A Nanobody Against a Bacillus RelE/ParE Family Toxin, Change by Change

The target is a type II toxin-antitoxin system toxin of the RelE/ParE family, from Bacillus.

Target sequence: MNYVVITEYPNLVFDKDFVKLLNAAHSKRAKLELLDSLYRLNRYGLDSMMAGSRLQEKSEGVGILYIQQDNMKLELMIEAKESFLFVRVHSFKREGLEAIRD

Starting nanobody, numbered sequentially from its first residue: QVQLVESGGGSVQAGGSLRLSCAASGYLSSNYVVAWFRQAPGKGDERVAVIYLSNGGTNYADSVKGRFTISQDNAKNTVYLQMNSLKPEDTALYYCASRKSGSYSRGGYNWGQGTQVTVSS

Here is the predicted structure of the unmutated complex.
Amino acid sequence: MNYVVITEYPNLVFDKDFVKLLNAAHSKRAKLELLDSLYRLNRYGLDSMMAGSRLQEKSEGVGILYIQQDNMKLELMIEAKESFLFVRVHSFKREGLEAIRD
Amino acid sequence: QVQLVESGGGSVQAGGSLRLSCAASGYLSSNYVVAWFRQAPGKGDERVAVIYLSNGGTNYADSVKGRFTISQDNAKNTVYLQMNSLKPEDTALYYCASRKSGSYSRGGYNWGQGTQVTVSS
Repeated sequence: MNYVVITEYPNLVFDKDFVKLLNAAHSKRAKLELLDSLYRLNRYGLDSMMAGSRLQEKSEGVGILYIQQDNMKLELMIEAKESFLFVRVHSFKREGLEAIRD
Repeated sequence: QVQLVESGGGSVQAGGSLRLSCAASGYLSSNYVVAWFRQAPGKGDERVAVIYLSNGGTNYADSVKGRFTISQDNAKNTVYLQMNSLKPEDTALYYCASRKSGSYSRGGYNWGQGTQVTVSS
């Protein structure tokens, strides 16, 4: 299994590519946006984020969470299985985004 | 143990409108999700609309987006499906169903009895 549990997010299970991304260098604002998204997902669940502007439902219990901040453009596939939300990288890009001015 | 009762089904000509009602006999807290499903003869269930009671968010199947609207009456413990611009392919038995957040299986839903919608050309 290429999945990882992180203590701060007991309801989430991550693939190894996401852990590499989480540990990669990001702007402070991009990192905060990513961590805030994980906090909300873990605390409130997938259903509470459905119909939001940043989450597209693909099917019941499955969605793509879009995170864009500074030069980070990230899409996370979220799948509910049993009592966990499985989080994996769907797409990640650092080019094509403007750096935050000032 | 929530009991759901659908009403408002019937026959209508193409282009017409119907409003389905789903009355809950038990309490639906904010951690519930209410959805409308439909089943045409010989086909599987299709979830046509969903409302997330925690935040009031909604979602729709592509086949009904822009024509159907799911809503909640906060005073009557009732969820509605407004169906506009009806087409013959909308003909089906429509089911109201509720589940707790996080319970995505068919067994996690509490189902109503269904109400028939028939759209003639």

Every structure and every outcome described here is computed: the effects come from a structure prediction model's scoring of the interface, and no experiment has confirmed them.

Trial 1 is S105P, in the nanobody's third binding loop, CDR3. It is a predicted loss, so the starting design remains the best design so far. The model places neither version reliably on the target, which leaves no contacts to compare and no explanation to offer.

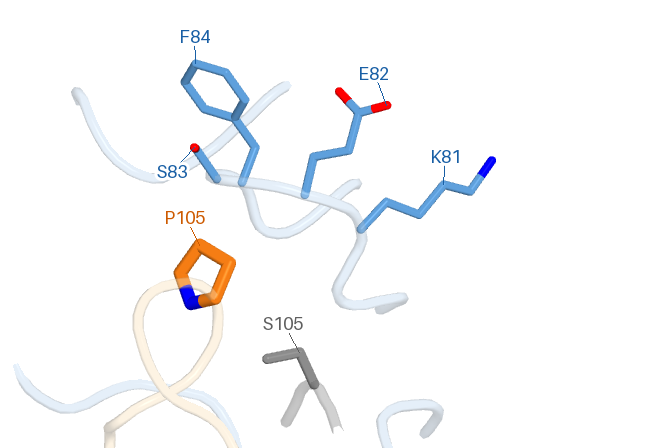
S105P, with the old side chain in gray, the new one in orange and the target's Lys81, Glu82, Ser83 and Phe84 in blue. Only one of the repeated predictions is pictured each time, with dashes for its possible hydrogen bonds; a bond that most other predictions lack is treated as absent in the text.

Trial 2 joins two CDR3 changes, S103F/G108Y. Together they bring a predicted gain and become the best design so far. Phe103 now packs against the target's Asn11, Asn42, Tyr44, Gly45 and Leu85, and its backbone hydrogen-bonds with that of the target's Leu46. Tyr108 makes no steady contact. A large aromatic ring offers far more packing surface than serine, which may be part of the gain, but the two changes are not tested apart.

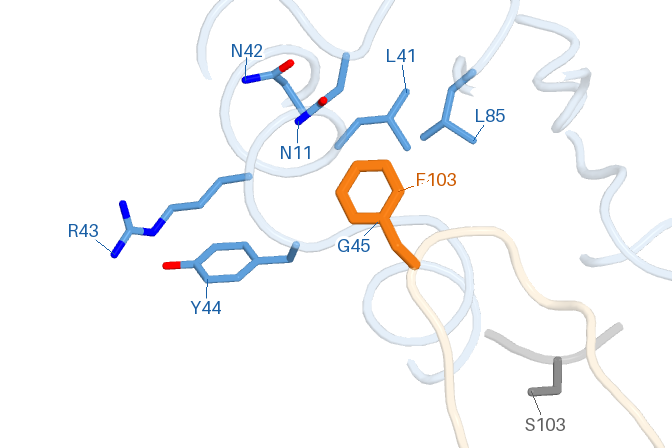
S103F, drawn with the target's Asn11, Leu41, Asn42, Arg43, Tyr44, Gly45 and Leu85.

Trial 3 is N55D/G107Y, one change in CDR2 and one in CDR3. The pair is predicted to be very harmful and is dropped. Beforehand, Asn55 only brushes the target's Ala51 and Gly52, and Gly107 lightly touches its Glu60; afterwards no dependable pose remains. A charged aspartate probably gains little beside small, uncharged Ala51 and Gly52, though the loss could equally come from Tyr107.

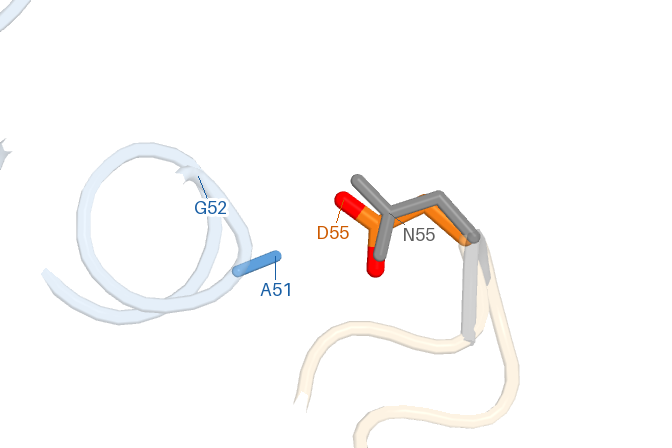
N55D, laid onto the earlier pose beside the target's Ala51 and Gly52.

Trial 4 is Y52F/F103D, in CDR2 and CDR3. A large predicted loss follows, and the best design so far stands. Tyr52 had packed on the target's Asp47, Met50 and Ala51 and hydrogen-bonded to its Glu57, while Phe103 held the contacts described in trial 2. With both replaced, the model finds no trustworthy placement. Swapping a greasy ring for a small charged group probably costs packing, but this trial alone cannot divide the blame.

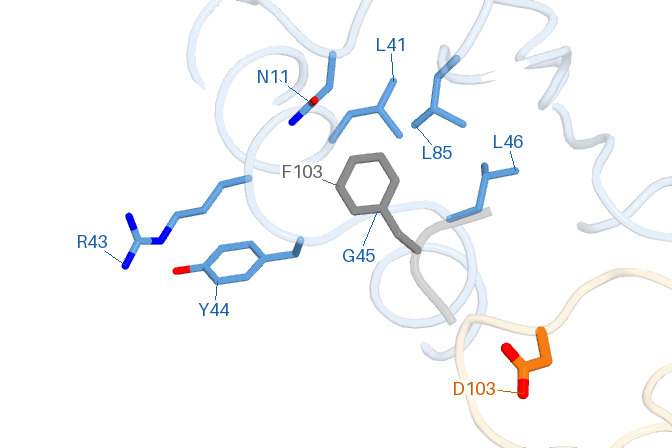
F103D, laid onto the earlier pose with the target's Asn11, Leu41, Arg43, Tyr44, Gly45, Leu46 and Leu85.

Trial 5 tests Y52F by itself. It too is predicted to be harmful, though less so than the pair in trial 4, and it is not kept. Phenylalanine retains the ring but lacks tyrosine's hydroxyl, so it cannot replace the hydrogen bond to the target's Glu57; that missing bond may explain why the pose becomes unreliable. The heavier loss in trial 4 suggests that F103D does harm of its own.

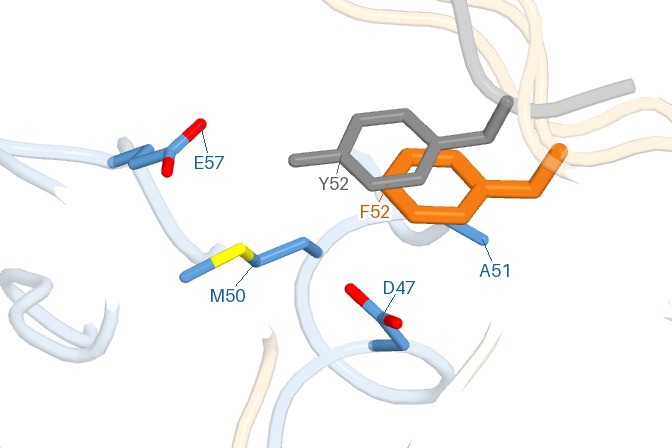
Y52F, shown with the target's Asp47, Met50, Ala51 and Glu57.

Trial 6 is S105D/R106L, two neighbors in CDR3. The prediction is a large loss, and both changes are discarded. Ser105 had packed on the target's Leu46 and Met50, hydrogen-bonded to its Asp47 and shared a backbone hydrogen bond with its Gly61; Arg106 had packed on its Glu60. No firm pose survives. An aspartate facing Asp47 sets two negative charges near each other, a plausible source of trouble, but losing Arg106 may matter as well.

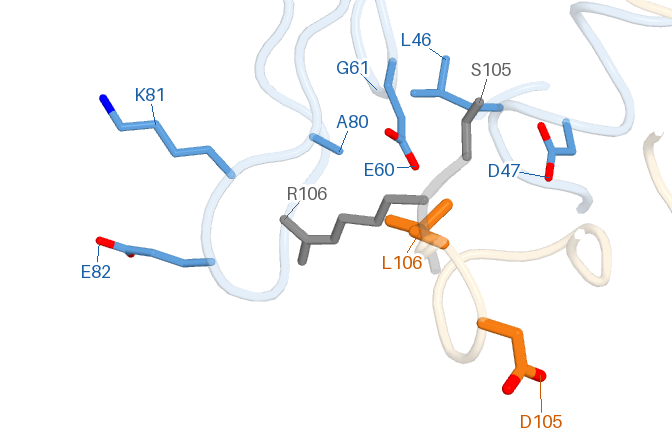
S105D and R106L, laid onto the earlier pose with the target's Leu46, Asp47, Glu60, Gly61, Ala80, Lys81 and Glu82.

Trial 7 is V33S, in CDR1. This single change is predicted to be very harmful, and Val33 stays. Val33 makes only a glancing contact with the target's Asp47, yet with serine the pose is no longer dependable. So slight a contact does not account for so large an effect.

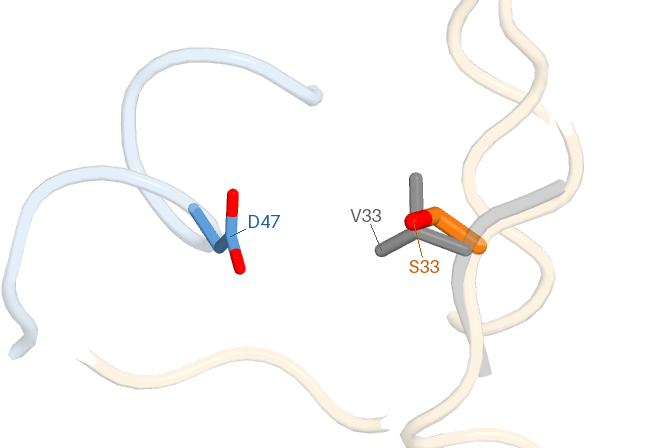
V33S, laid onto the earlier pose beside the target's Asp47.

Trial 8 is N55M, in CDR2. It is predicted to be helpful and is carried forward. Where Asn55 only grazed the target's Ala51 and Gly52, Met55 packs on both, and the binder's Gly57 gains a backbone hydrogen bond with Ala51. In exchange, Ser105 loses its packing on Met50 and its backbone bond with Gly61. Methionine's longer, nonpolar side chain likely suits this small, uncharged patch better than asparagine does.

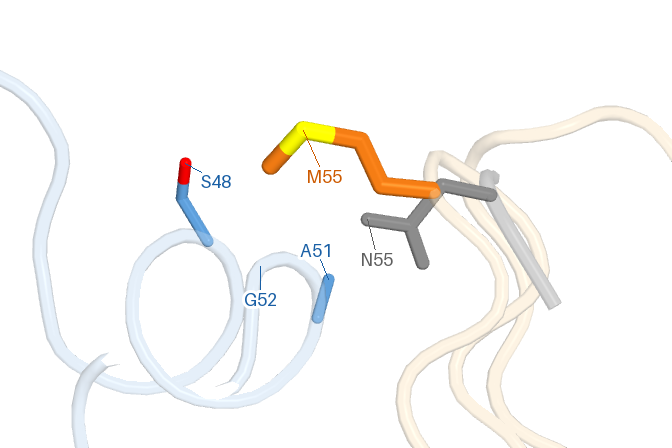
N55M, shown with the target's Ser48, Ala51 and Gly52.

Trial 9 is Y52G/Y109P, in CDR2 and CDR3. The outcome is a large predicted loss, so neither change is retained. Glycine has no side chain with which to replace Tyr52's packing on the target's Asp47, Met50 and Ala51 or its hydrogen bond to Glu57, which probably hurts. Tyr109 had touched Glu60 only lightly, and its share of the damage is unknown.

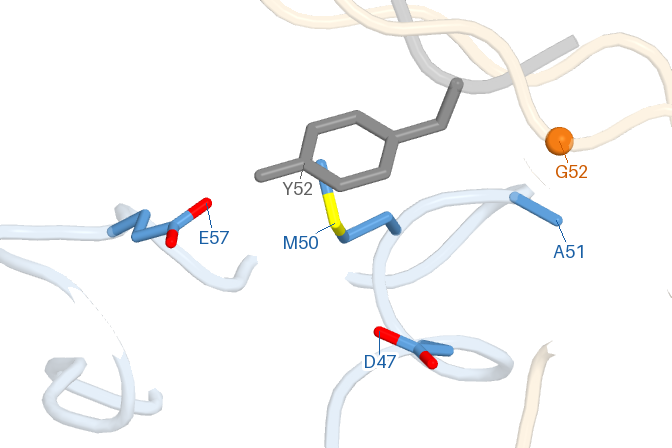
Y52G, shown with the target's Asp47, Met50, Ala51 and Glu57.

Trial 10 is M55I/R106M, again spanning CDR2 and CDR3. The model predicts a large loss, and the best design so far is unchanged. Met55 had packed on the target's Ala51 and Gly52, and Arg106 had lightly touched Glu60, Ala80, Lys81 and Glu82. Replacing arginine with methionine removes a positive charge near two glutamates, which may be unfavorable; whether isoleucine also hurts cannot be told.

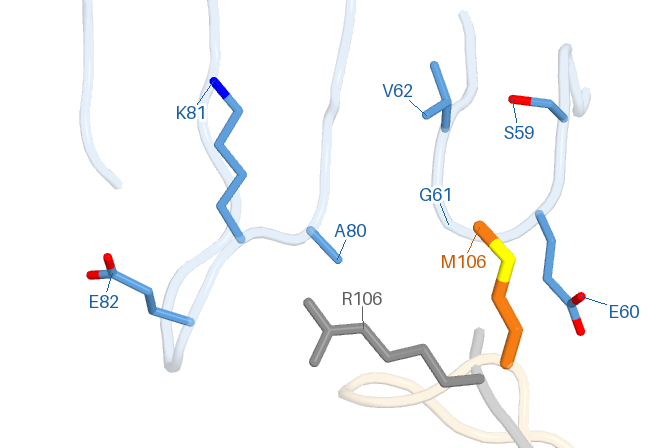
R106M, laid onto the earlier pose with the target's Ser59, Glu60, Gly61, Val62, Ala80, Lys81 and Glu82.

Trial 11 is Y52K/Y109R, which puts a positive charge at each position. Even so, it is predicted to be very harmful and is rejected. Lysine could in principle attract the target's Asp47 and Glu57, but it lacks tyrosine's aromatic ring, and that may outweigh the added charge. Arg109 sits near Glu60, where Tyr109 made slight contact, and its effect is not separated.

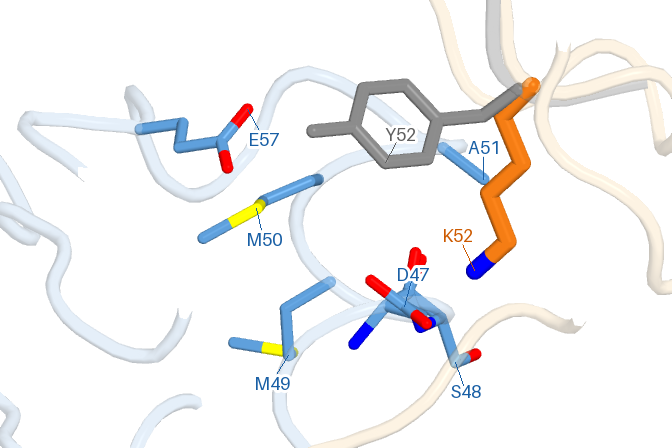
Y52K, laid onto the earlier pose with the target's Asp47, Ser48, Met49, Met50, Ala51 and Glu57.

Trial 12 is G57P, in CDR2. It brings a large predicted loss, and Gly57 is kept. This glycine had shared a backbone hydrogen bond with the target's Ala51, and the pose is no longer reliable without it. Proline's ring restricts the backbone, so it may be a poor fit where the backbone itself makes the contact.

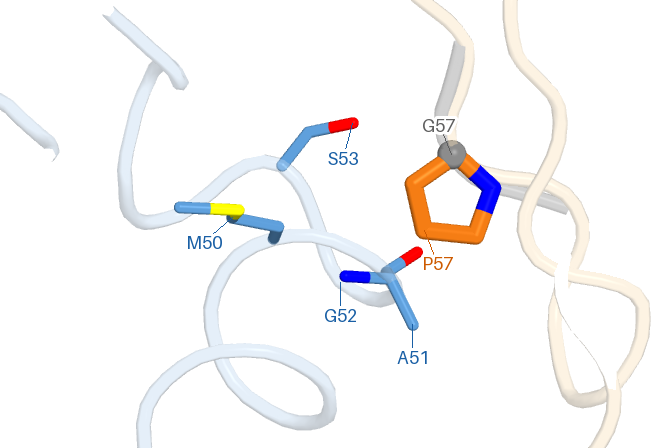
G57P, laid onto the earlier pose with the target's Met50, Ala51, Gly52 and Ser53.

Trial 13 is S105G, in CDR3. It is a predicted gain and becomes the best design so far. The serine's packing on the target's Leu46 and its hydrogen bond to Asp47 disappear, but Gly105 forms a backbone hydrogen bond with Gly61. Elsewhere, the binder's Arg47 gains a salt bridge with Glu60 and its Asn59 a hydrogen bond to Glu57. Glycine's small size and flexibility may let the surrounding contacts settle better.

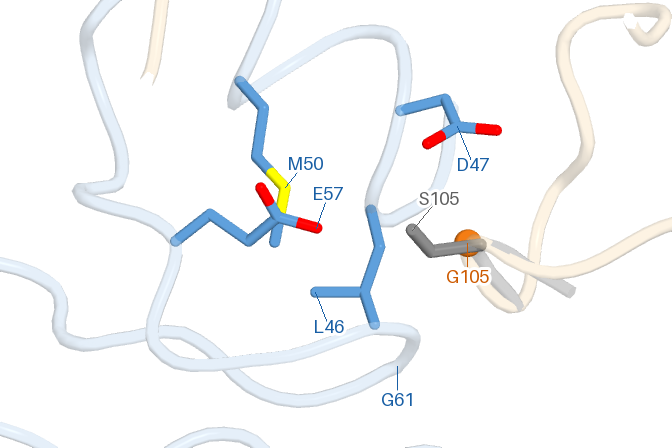
S105G, shown with the target's Leu46, Asp47, Met50, Glu57 and Gly61.

Trial 14 is R99K/F103M, both in CDR3. The pair is predicted to be very harmful and goes no further. Arg99 had formed a salt bridge with the target's Asp47, and Phe103 had packed across Asn11, Asn42, Tyr44, Gly45 and Leu85. Lysine keeps the positive charge and methionine stays nonpolar, yet the pose is lost. Methionine has no aromatic ring, which may matter, but the trial does not show which change is to blame.

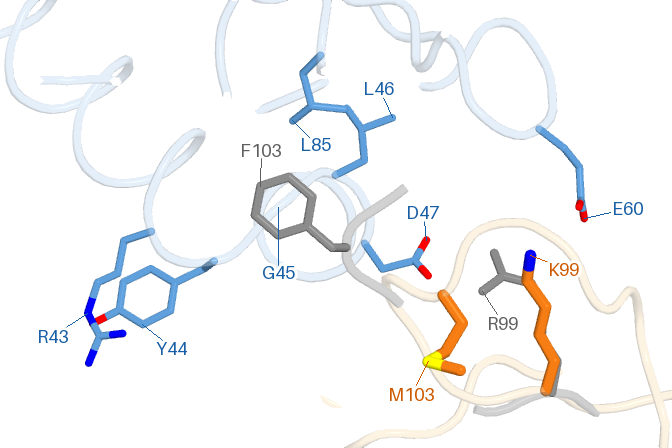
R99K and F103M, laid onto the earlier pose with the target's Arg43, Tyr44, Gly45, Leu46, Asp47, Glu60 and Leu85.

Trial 15 is R99A/F103L, at the same two positions. Again the predicted loss is large, and the best design so far holds. Alanine cannot form the salt bridge with the target's Asp47, and leucine is smaller than phenylalanine and not aromatic. Either shortfall could contribute to the missing pose.

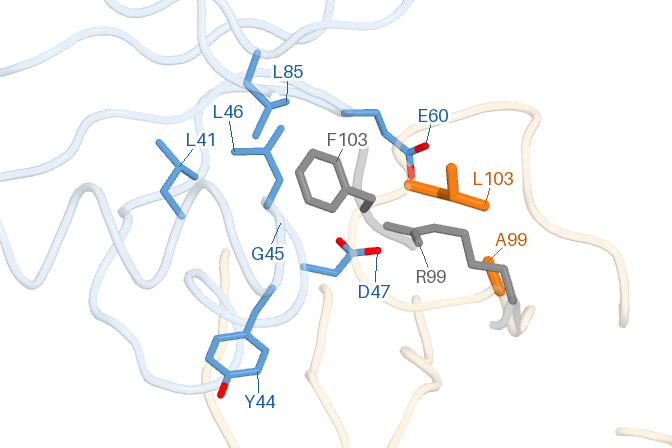
R99A and F103L, laid onto the earlier pose with the target's Leu41, Tyr44, Gly45, Leu46, Asp47, Glu60 and Leu85.

Trial 16 is G105P, in CDR3. Its predicted effect is a large loss, so Gly105 remains. Here the contacts can still be read: Pro105 packs on the target's Glu60 and Gly61, and Tyr108 packs on and hydrogen-bonds to Glu60. However, the backbone bond with Gly61 is gone, Tyr104 no longer packs on Phe84 and Leu85, and its hydrogen bond shifts from Ser83's backbone to Ser83's side chain. Rigid proline may disturb the loop in ways the new contacts do not repay.

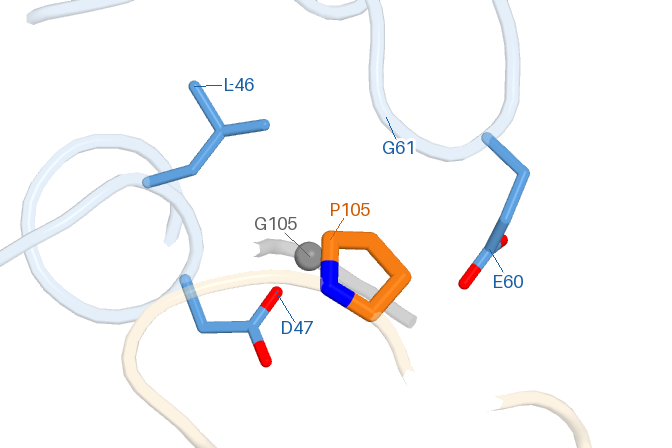
G105P, shown with the target's Leu46, Asp47, Glu60 and Gly61.

Trial 17 is Y52W/S101A, in CDR2 and CDR3. The pair is predicted to be helpful and is adopted. Trp52 packs on the target's Asp47, Met50, Ala51 and Glu57 and hydrogen-bonds to Asp47, in place of tyrosine's bond to Glu57. Ala101 now packs on Asp47, which Ser101 barely reached. Tryptophan combines a larger aromatic surface with the ability to hydrogen-bond, a likely advantage, though Ala101's contribution is not isolated.

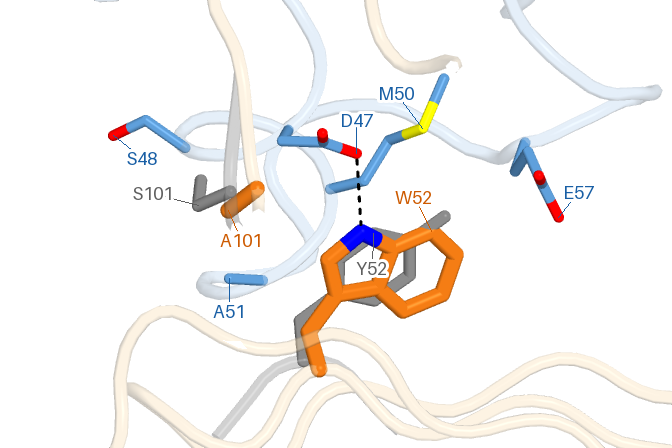
Y52W and S101A, shown with the target's Asp47, Ser48, Met50, Ala51 and Glu57.

The design from trial 17 is the overall best, with a large predicted gain over the start and a confidently modelled interface. It carries S103F, G108Y, N55M, S105G, Y52W and S101A.

Final nanobody: QVQLVESGGGSVQAGGSLRLSCAASGYLSSNYVVAWFRQAPGKGDERVAVIWLSMGGTNYADSVKGRFTISQDNAKNTVYLQMNSLKPEDTALYYCASRKAGFYGRGYYNWGQGTQVTVSS

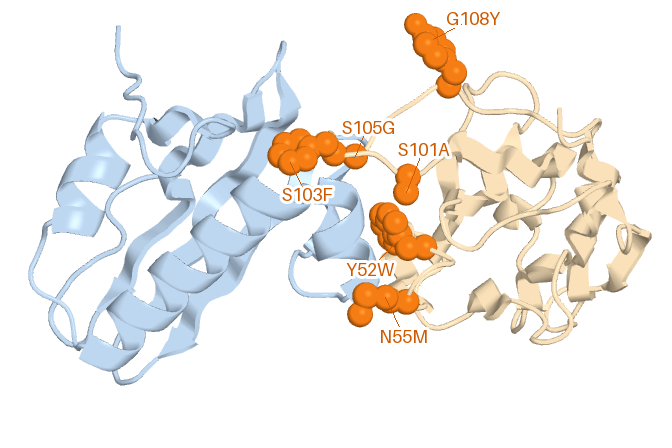
The whole final complex, with the target in pale blue, the binder in pale orange and the side chains that differ from the start as orange spheres.

Taken together, the predictions favor a binder that sets aromatic and nonpolar side chains among the target's greasy and small residues, and polar or positive ones against its acids. Position 103 appears to want phenylalanine, packed around Tyr44 and Leu85; aspartate, methionine and leucine all appear in losing pairs. Position 52 favors an aromatic ring that can also hydrogen-bond near Asp47 and Glu57: phenylalanine alone loses, while tryptophan arrives in a winning pair. Position 55 favors methionine against Ala51 and Gly52.

The target's Asp47, Glu57 and Glu60 invite partners such as the binder's Arg99, Arg47 and Asn59. Arg99 is changed only alongside Phe103, and the other two are never changed, so their individual worth is inferred from contacts. Arg106 and Tyr109 also look worth keeping, with the same doubt, since they too are replaced only in pairs.

Glycine is favored at 57 and 105, where the backbone meets the target. Proline is best avoided at both, and aspartate at 105 is a doubtful choice so close to Asp47. Val33 also deserves to stay, although its slight contact does not reveal why.